The target is the RNA polymerase sigma-70 region 2 domain-containing protein from an unclassified Pseudoclavibacter.

Target sequence: MHVELWPGARRRAMSTVVAERPRADGGSESGDERLDADLVLVGSGDRAALSRLYDALSPTMFALALRLLNREDRAQEATTHAWLTIWQCAPRLPQGRARQTILAATVRSVSKLAEVE

Starting minibinder sequence: MKVTKKELMRLLENYANSGDFKDYGRLFLEIYAEISGNITEEELREEFESMSEEERIEFMEDFLEWLLEFISVFDEPEEQ

Predicted structure:
Amino acid sequence: MHVELWPGARRRAMSTVVAERPRADGGSESGDERLDADLVLVGSGDRAALSRLYDALSPTMFALALRLLNREDRAQEATTHAWLTIWQCAPRLPQGRARQTILAATVRSVSKLAEVE
Amino acid sequence: MKVTKKELMRLLENYANSGDFKDYGRLFLEIYAEISGNITEEELREEFESMSEEERIEFMEDFLEWLLEFISVFDEPEEQ
């Protein structure tokens, strides 16, 4: 795709507004704080915290992976790979942005699987 | 192997094209809202629709750079 994405395109403050915007989603205000705390606990080896993160985010991770890979078996594989990566990396992951980090791990796993194909 | 901006952008573009997905921006907004967690697709779409086409392209590129920042955490070696 040789779109003119970059010719004269101006940087806008939009990414700052979206990325750092206060939470407006009623479910996100306490949910995201719990996700952040749970990821720290996962880094300490807390499997109950991992289970809570899994319950909270696996449906979203799978849906995202399925949209990008268009196959359920591949989407499950990507989701599983992402969780293994998160478990292995959790002690050194940045604090405070767990949702973004976990979903980014999902996209990373999707990209690796799509490349193999 | 390290995920790059080029590979990630190609992944999203290939999906949009191969799925006969005419609304490339809508796919982008859904993914952005899901990962961000602090804005809904509806809120983001209203701002996105007020943008020029050039502004929309810049916004989508900014998202990919932002996403790559999170992805790179998984690829950072201590000593390589």
């Amino acid at each position: 795709m040789h779109v003119e994405l970059w010719p004269g395109a101006r940087r806008r403050a939009m990414s700052t507004v979206v990325a750092e915007r206060p939470r407006a989603d009623g479910g996100s205000e306490s949910g995201d704080e719990r996700l952040d705390a749970d990821l720290v606990l996962v880094g300490s080896g807390d499997r109950a915290a991992l289970s809570r993160l899994y319950d909270a985010l696996s449906p979203t991770m799978f849906a995202l992976a399925l949209r990008l890979l268009n196959r359920e078996d591949r989407a499950q594989e990507a989701t599983t790979h992402a969780w293994l990566t998160i478990w292995q990396c959790a002690p050194r992951l940045p604090q405070g942005r767990a949702r973004q980090t976990i979903l980014a791990a999902t996209v990373r796993s999707v990209s690796k699987l799509a490349e193999v194909e | 192997m390290k995920v790059t901006k080029k590979e990630l952008m190609r992944l999203l573009e290939n999906y949009a094209n191969s799925g006969d997905f005419k609304d490339y921006g809508r796919l982008f907004l859904e993914i952005y809202a899901e990962i961000s967690g602090n804005i809904t697709e509806e809120e983001l779409r209203e701002e996105f629709e007020s943008m020029s086409e050039e502004e929309r392209i810049e916004f989508m590129e900014d998202f990919l750079e932002w996403l790559l920042e999170f992805i790179s955490v998984f690829d950072e070696p201590e000593e390589q």

All structures and binding effects here are computed predictions that only experiments could confirm.

If E7K/I71D is tested, it should come out far behind the starting design, which is the first baseline. Binder E7 on helix 1 sits near the like charge of target E115, while I71 on helix 4 rests against target A104 and R108. The variant cannot be placed reliably on the target. Burying an aspartate in place of isoleucine plausibly costs more than lysine could recover, although the two changes are not separated here.

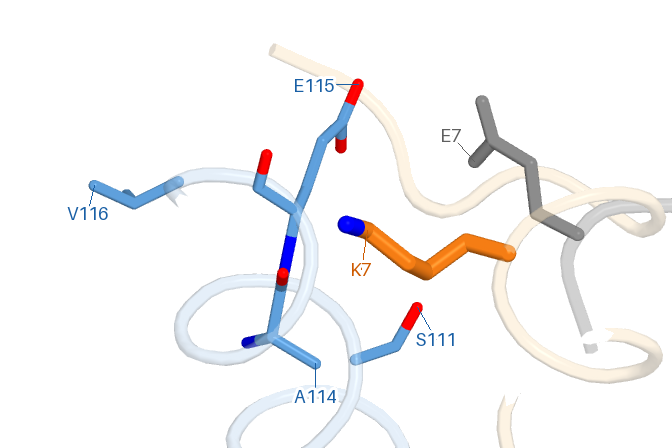
E7K near target S111 and E115, with the old side chain gray, the new one orange and target residues blue. Throughout, dashed lines are the polar contacts of just the one model drawn; a bond that most other predictions lack is treated as absent in the text.

For the M1L/D62K variant, the interface is predicted to bind much as the baseline does. Leucine keeps the backbone hydrogen bond from binder position 1 to target K112 but drops the contact with target E115. On helix 4, K62 gives up the salt bridge to target R11, and the binder shifts. That bridge appears dispensable, but neither change is kept.

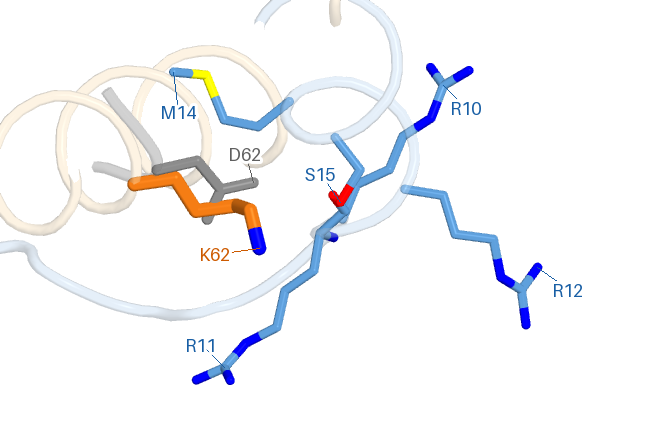
D62K beside target R10, R11 and R12.

With E61R in place, predicted binding falls sharply. Binder E61 on helix 4 has no lasting contact with the target, yet reversing its charge leaves no dependable model of the complex. The contacts do not explain this, though added positive charge may be unwelcome near such an arginine-rich surface.

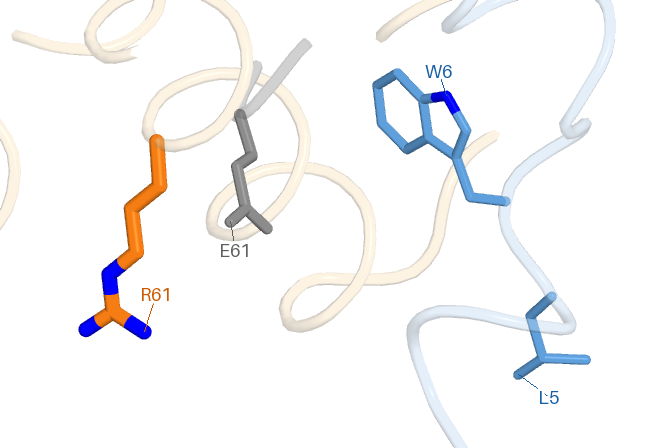
E61R with target L5 and W6.

If L12I/E61L is tested, it should come out behind the baseline. Binder L12 on helix 1 only grazes target L68, and the variant's position on the target is uncertain. Either change could be responsible, but both designs that remove E61 do worse, hinting that this glutamate helps without a direct partner.

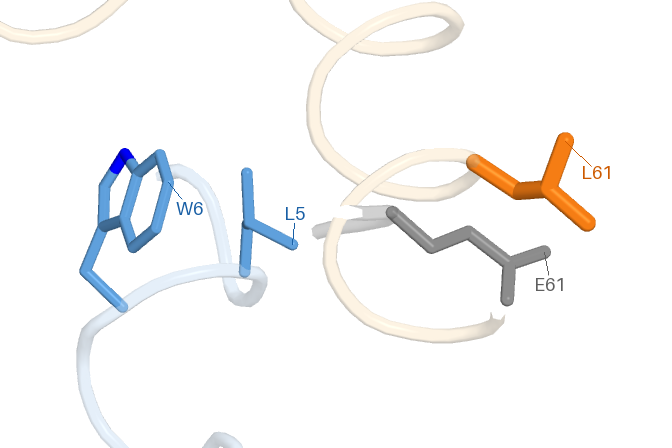
E61L with target L5 and W6.

The D62E/L67Y variant is expected to bind worse. On binder helix 4, D62 pairs with target R11, and L67 lies against target A104 and V107. No convincing arrangement emerges after the changes. Since glutamate preserves the charge, the likelier culprit is the larger, more polar tyrosine on a small nonpolar patch.

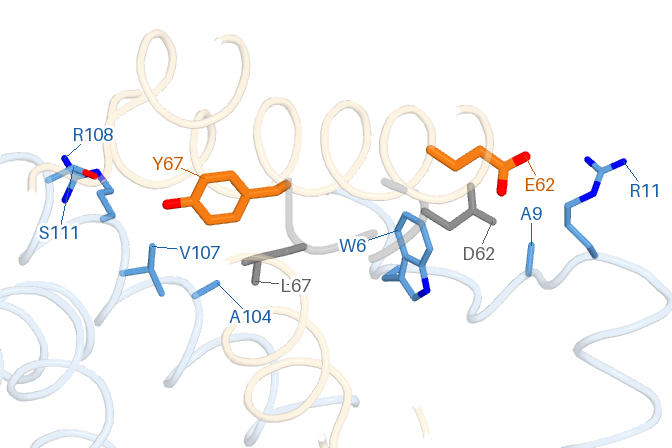
L67Y and D62E with target R11, A104 and V107.

With F74Q in place, modelled binding drops steeply. Binder F74 on helix 4 fills a pocket lined by target T85, I86, C89, L93, T101, A105 and R108. With glutamine, the binder finds no well-defined position. A flexible polar amide is probably a poor substitute for an aromatic ring in this largely nonpolar hollow.

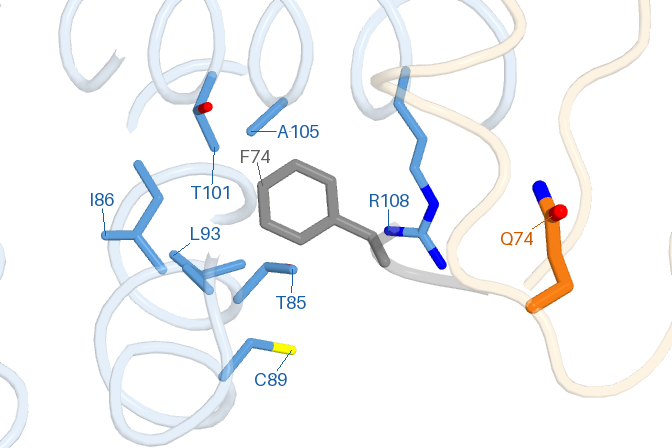
F74Q, laid onto the earlier design's pose, among target I86, C89, L93 and A105.

If E7S/W66D is tested, it should come out ahead of the baseline. Serine removes the binder's negative charge beside target E115 and lightly brushes that residue and target S111. On helix 4, W66 leans on target Q100, whereas D66 has no regular partner. Binder N38 also gains a backbone hydrogen bond to target R21, while E76 loses one to target R92. Relief of repulsion may help, as may an acid near a basic surface, but neither change can be credited alone. Both enter the new baseline.

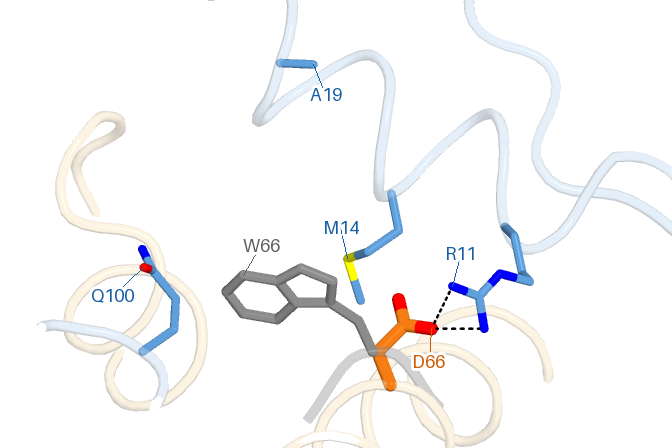
W66D with target R11, M14 and Q100.

For the E54V variant, computed binding is about the same. Neither glutamate nor valine at this helix 4 position engages the target consistently. The hydrogen bond from binder N38 to target R21 disappears at little apparent cost, and the baseline keeps E54.

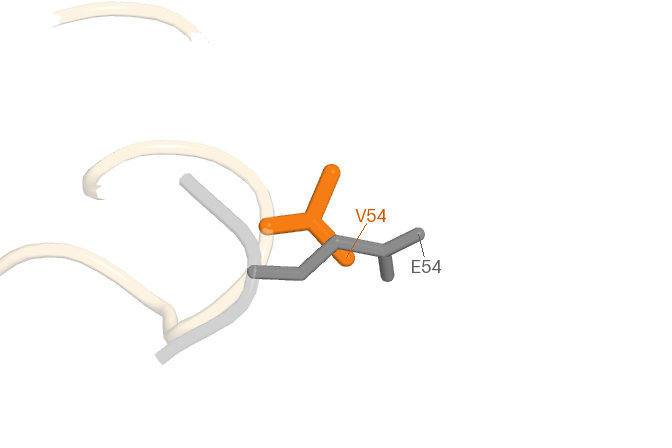
E54V, with the old binder laid onto the new pose and no target residue close enough to draw.

With I71W in place, binding is predicted to fall a long way. Binder I71 fits against target A104 and R108, and tryptophan leaves the complex without a trustworthy arrangement. Its ring is hydrophobic but much larger, suggesting that shape matters here as well as nonpolar character.

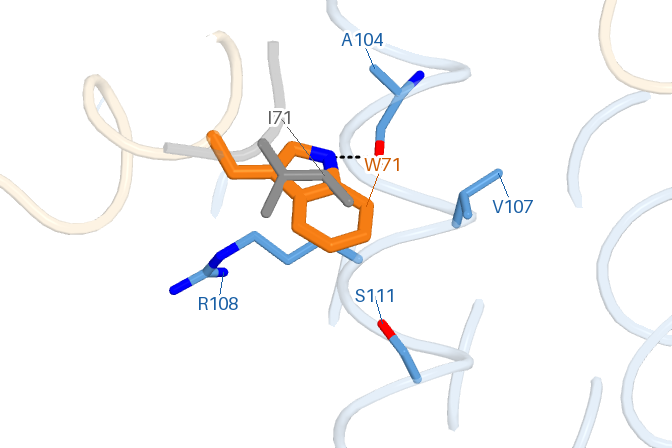
I71W against target A104, V107, R108 and S111.

If E65D/F70V is tested, it should finish level with the baseline. Binder position 65 on helix 4 holds no contact with either acid. F70 covers target R97, Q100 and A104, while the smaller valine reaches only A104. Elsewhere, binder L27 meets target L68 and E76 regains its hydrogen bond to target R92, which may compensate. The ring at 70 seems far less important than the one at 74, and the baseline stays unchanged.

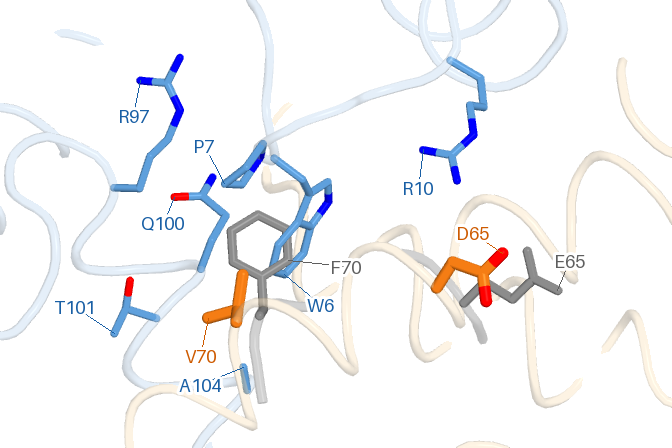
F70V and E65D with target R10, R97, Q100 and A104.

For the P77A variant, the interface is predicted to bind better. Proline, near the end of binder helix 4, makes no sustained contact. Alanine nestles against target C89 and R92 and forms a backbone hydrogen bond to R92, while neighbouring binder E78 gains a salt bridge to target R108. Proline lacks an amide hydrogen and disrupts helices, so replacing it probably lets this turn settle onto the target. Despite some losses, including binder L67's contact with target V107, P77A joins the baseline.

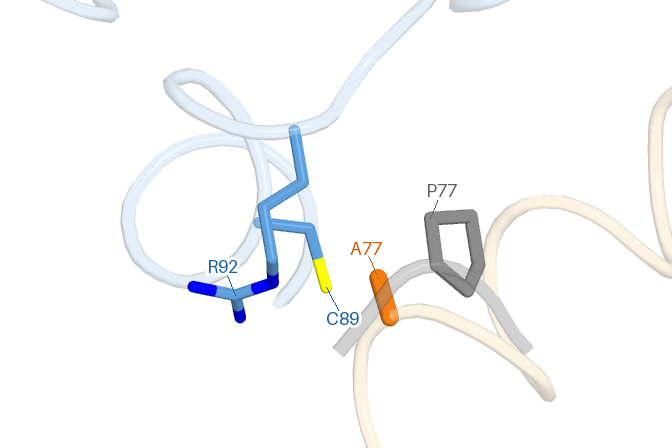
P77A beside target C89 and R92, with the old binder laid onto the new pose.

With I71L in place, computed binding falls sharply. Leucine still touches target A104 and R108, but backbone hydrogen bonds from binder I35 to target Q100 and from A77 to target R92 are lost. Binder L67 and F70 pick up contacts with target W6. The local contacts do not account for so large a drop; perhaps moving the side chain's branch point alters how helix 4 sits.

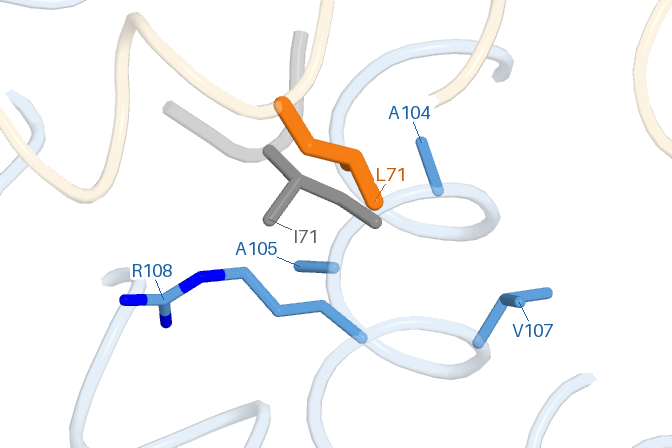
I71L against target A104, A105, V107 and R108.

If I71W is tested on the baseline that now carries A77, it should again trail far behind. Tryptophan leaves target A104 and lies on target R108 and S111. The binder moves, its V3 loses those same residues, and M1 loses its hydrogen bond to target K112. Together with the aspartate and leucine designs, this points to a site that suits isoleucine's particular shape.

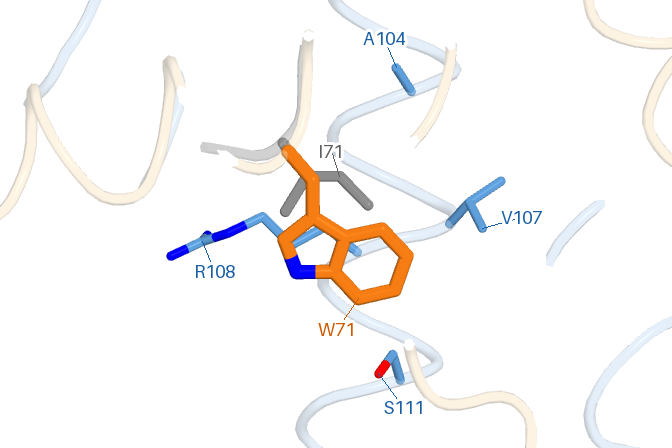
I71W with target A104, R108 and S111.

The E30W variant is expected to bind no differently from the baseline. On binder helix 2, a salt bridge to target R67 gives way to a ring spread over target A63, L64 and R67. The binder shifts, and its I31 loses contact with target L68. The new packing seems only to repay what is lost, so E30 stays.

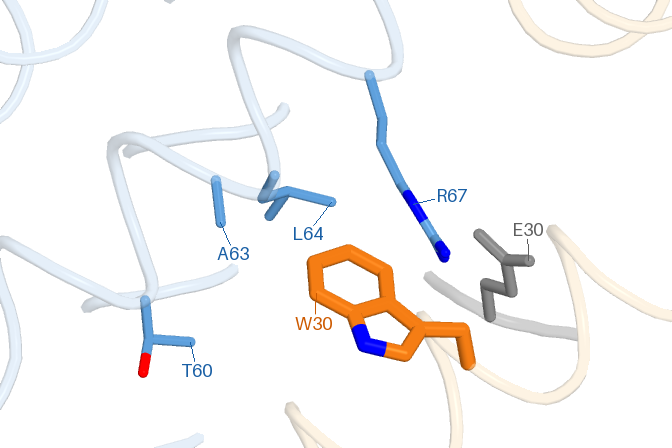
E30W beside target T60, A63, L64 and R67.

With G37R/A77M in place, predicted binding drops heavily. Binder G37, in a loop, only skims target R99. Arginine forms a salt bridge with target D32 but also presses its positive charge against R99. M77 keeps contact with target C89 and R92 and reaches L93, yet loses the backbone hydrogen bond to R92. The binder shifts, and its S36 loses a hydrogen bond to target Q100. Either larger side chain could be to blame, and the added contacts do not rescue the design.

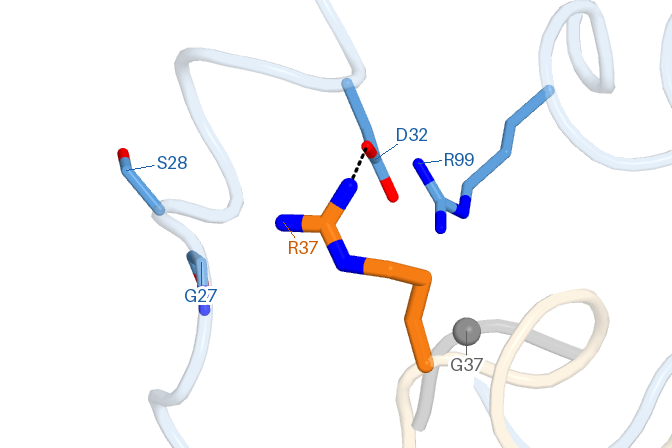
G37R with target D32 and R99.

If S36Y is tested, it should come out even with the baseline. On binder helix 2, S36 touches target W6 and makes a backbone hydrogen bond to target Q100. Tyrosine instead lies against Q100. As the binder adjusts, I35 also loses its bond to that glutamine and I39 meets target R21. The exchange appears balanced and is not carried forward.

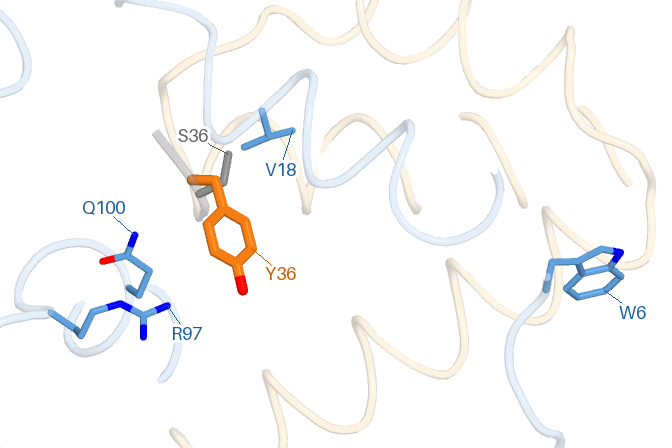
S36Y with target W6, V18, R97 and Q100.

For the Y32F variant, modelled binding is essentially unchanged. Binder Y32 on helix 2 has only a glancing contact with target W6. Without the hydroxyl, the ring settles against target M14 and V17 in a shifted complex. These nonpolar partners suit phenylalanine but bring no clear benefit, so Y32 remains.

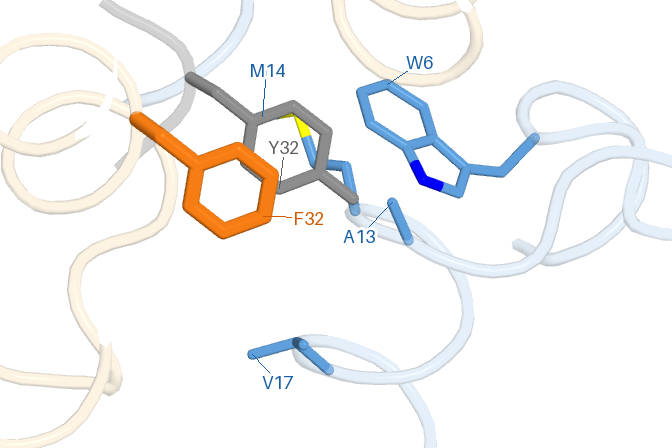
Y32F near target W6, M14 and V17.

With Y15R in place, predicted binding rises. Tyrosine on binder helix 1 scarcely reaches target R67. Arginine extends along target R67, L68 and N70 and donates a hydrogen bond to the backbone of R67. Its long chain can pack while its tip seeks a carbonyl oxygen, which may explain why it succeeds beside another arginine. The binder also shifts, bringing its N38 against target R23 and its M51 and F59 against target W6. Y15R joins the baseline.

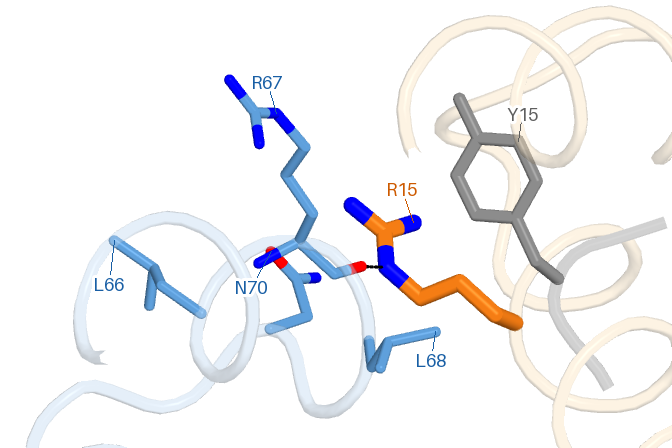
Y15R beside target L66, R67, L68 and N70.

If N38G is tested, it should come out level with the baseline. Glycine removes this binder loop's contact with target R23, and M51 slips away from target W6 as the complex adjusts. Neither contact appears essential, and the change is not kept.

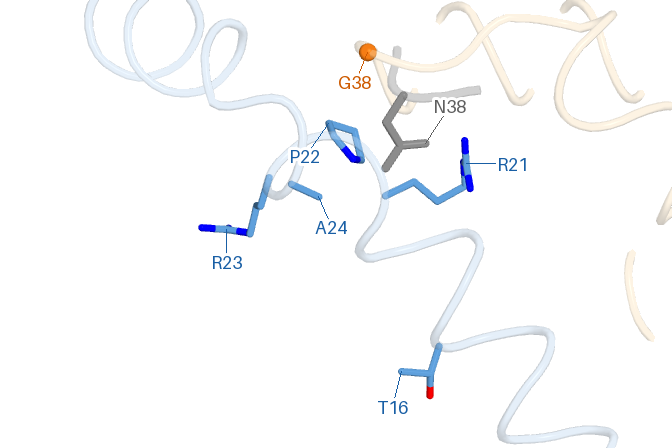
N38G near target R21, P22 and R23.

The best design overall carries E7S/Y15R/W66D/P77A. Its interface is modelled with confidence, and it is predicted to bind far better than the start.

Final sequence: MKVTKKSLMRLLENRANSGDFKDYGRLFLEIYAEISGNITEEELREEFESMSEEERIEFMEDFLEDLLEFISVFDEAEEQ

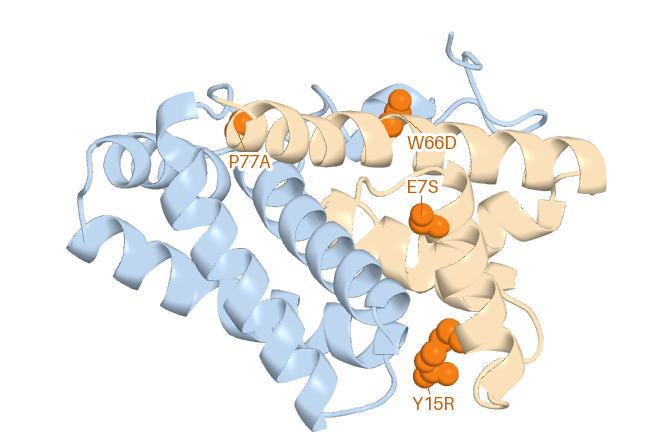
The whole final complex, with the target pale blue, the binder pale orange and side chains that differ from the start as orange spheres.

The predictions favor a binder anchored by helix 4, with phenylalanine at 74 in the pocket around target I86, C89 and L93, and isoleucine at 71 against target A104 and R108. A small, helix-friendly alanine at 77 lets the binder backbone reach target R92, while acids at 75 and 78 pair with target R108. On helix 1, they favor arginine at 15 reaching the backbone of target R67, and neutral serine at 7 in combination with aspartate at 66 on helix 4. Helix 2 completes the modelled interface, with nonpolar I31 and I35 on target L64, L68 and L103 and acidic E34 at target R99, although these positions are not varied.

The predictions argue against replacing I71, even with leucine, making position 74 polar, or putting arginine in place of E61. Tyrosine at 67, arginine at 37 and methionine at 77 are also suspect, though each appears only in a paired change. Binder positions 30, 32, 36, 38, 54, 65 and 70 tolerate the substitutions tried, with no predicted gain in binding.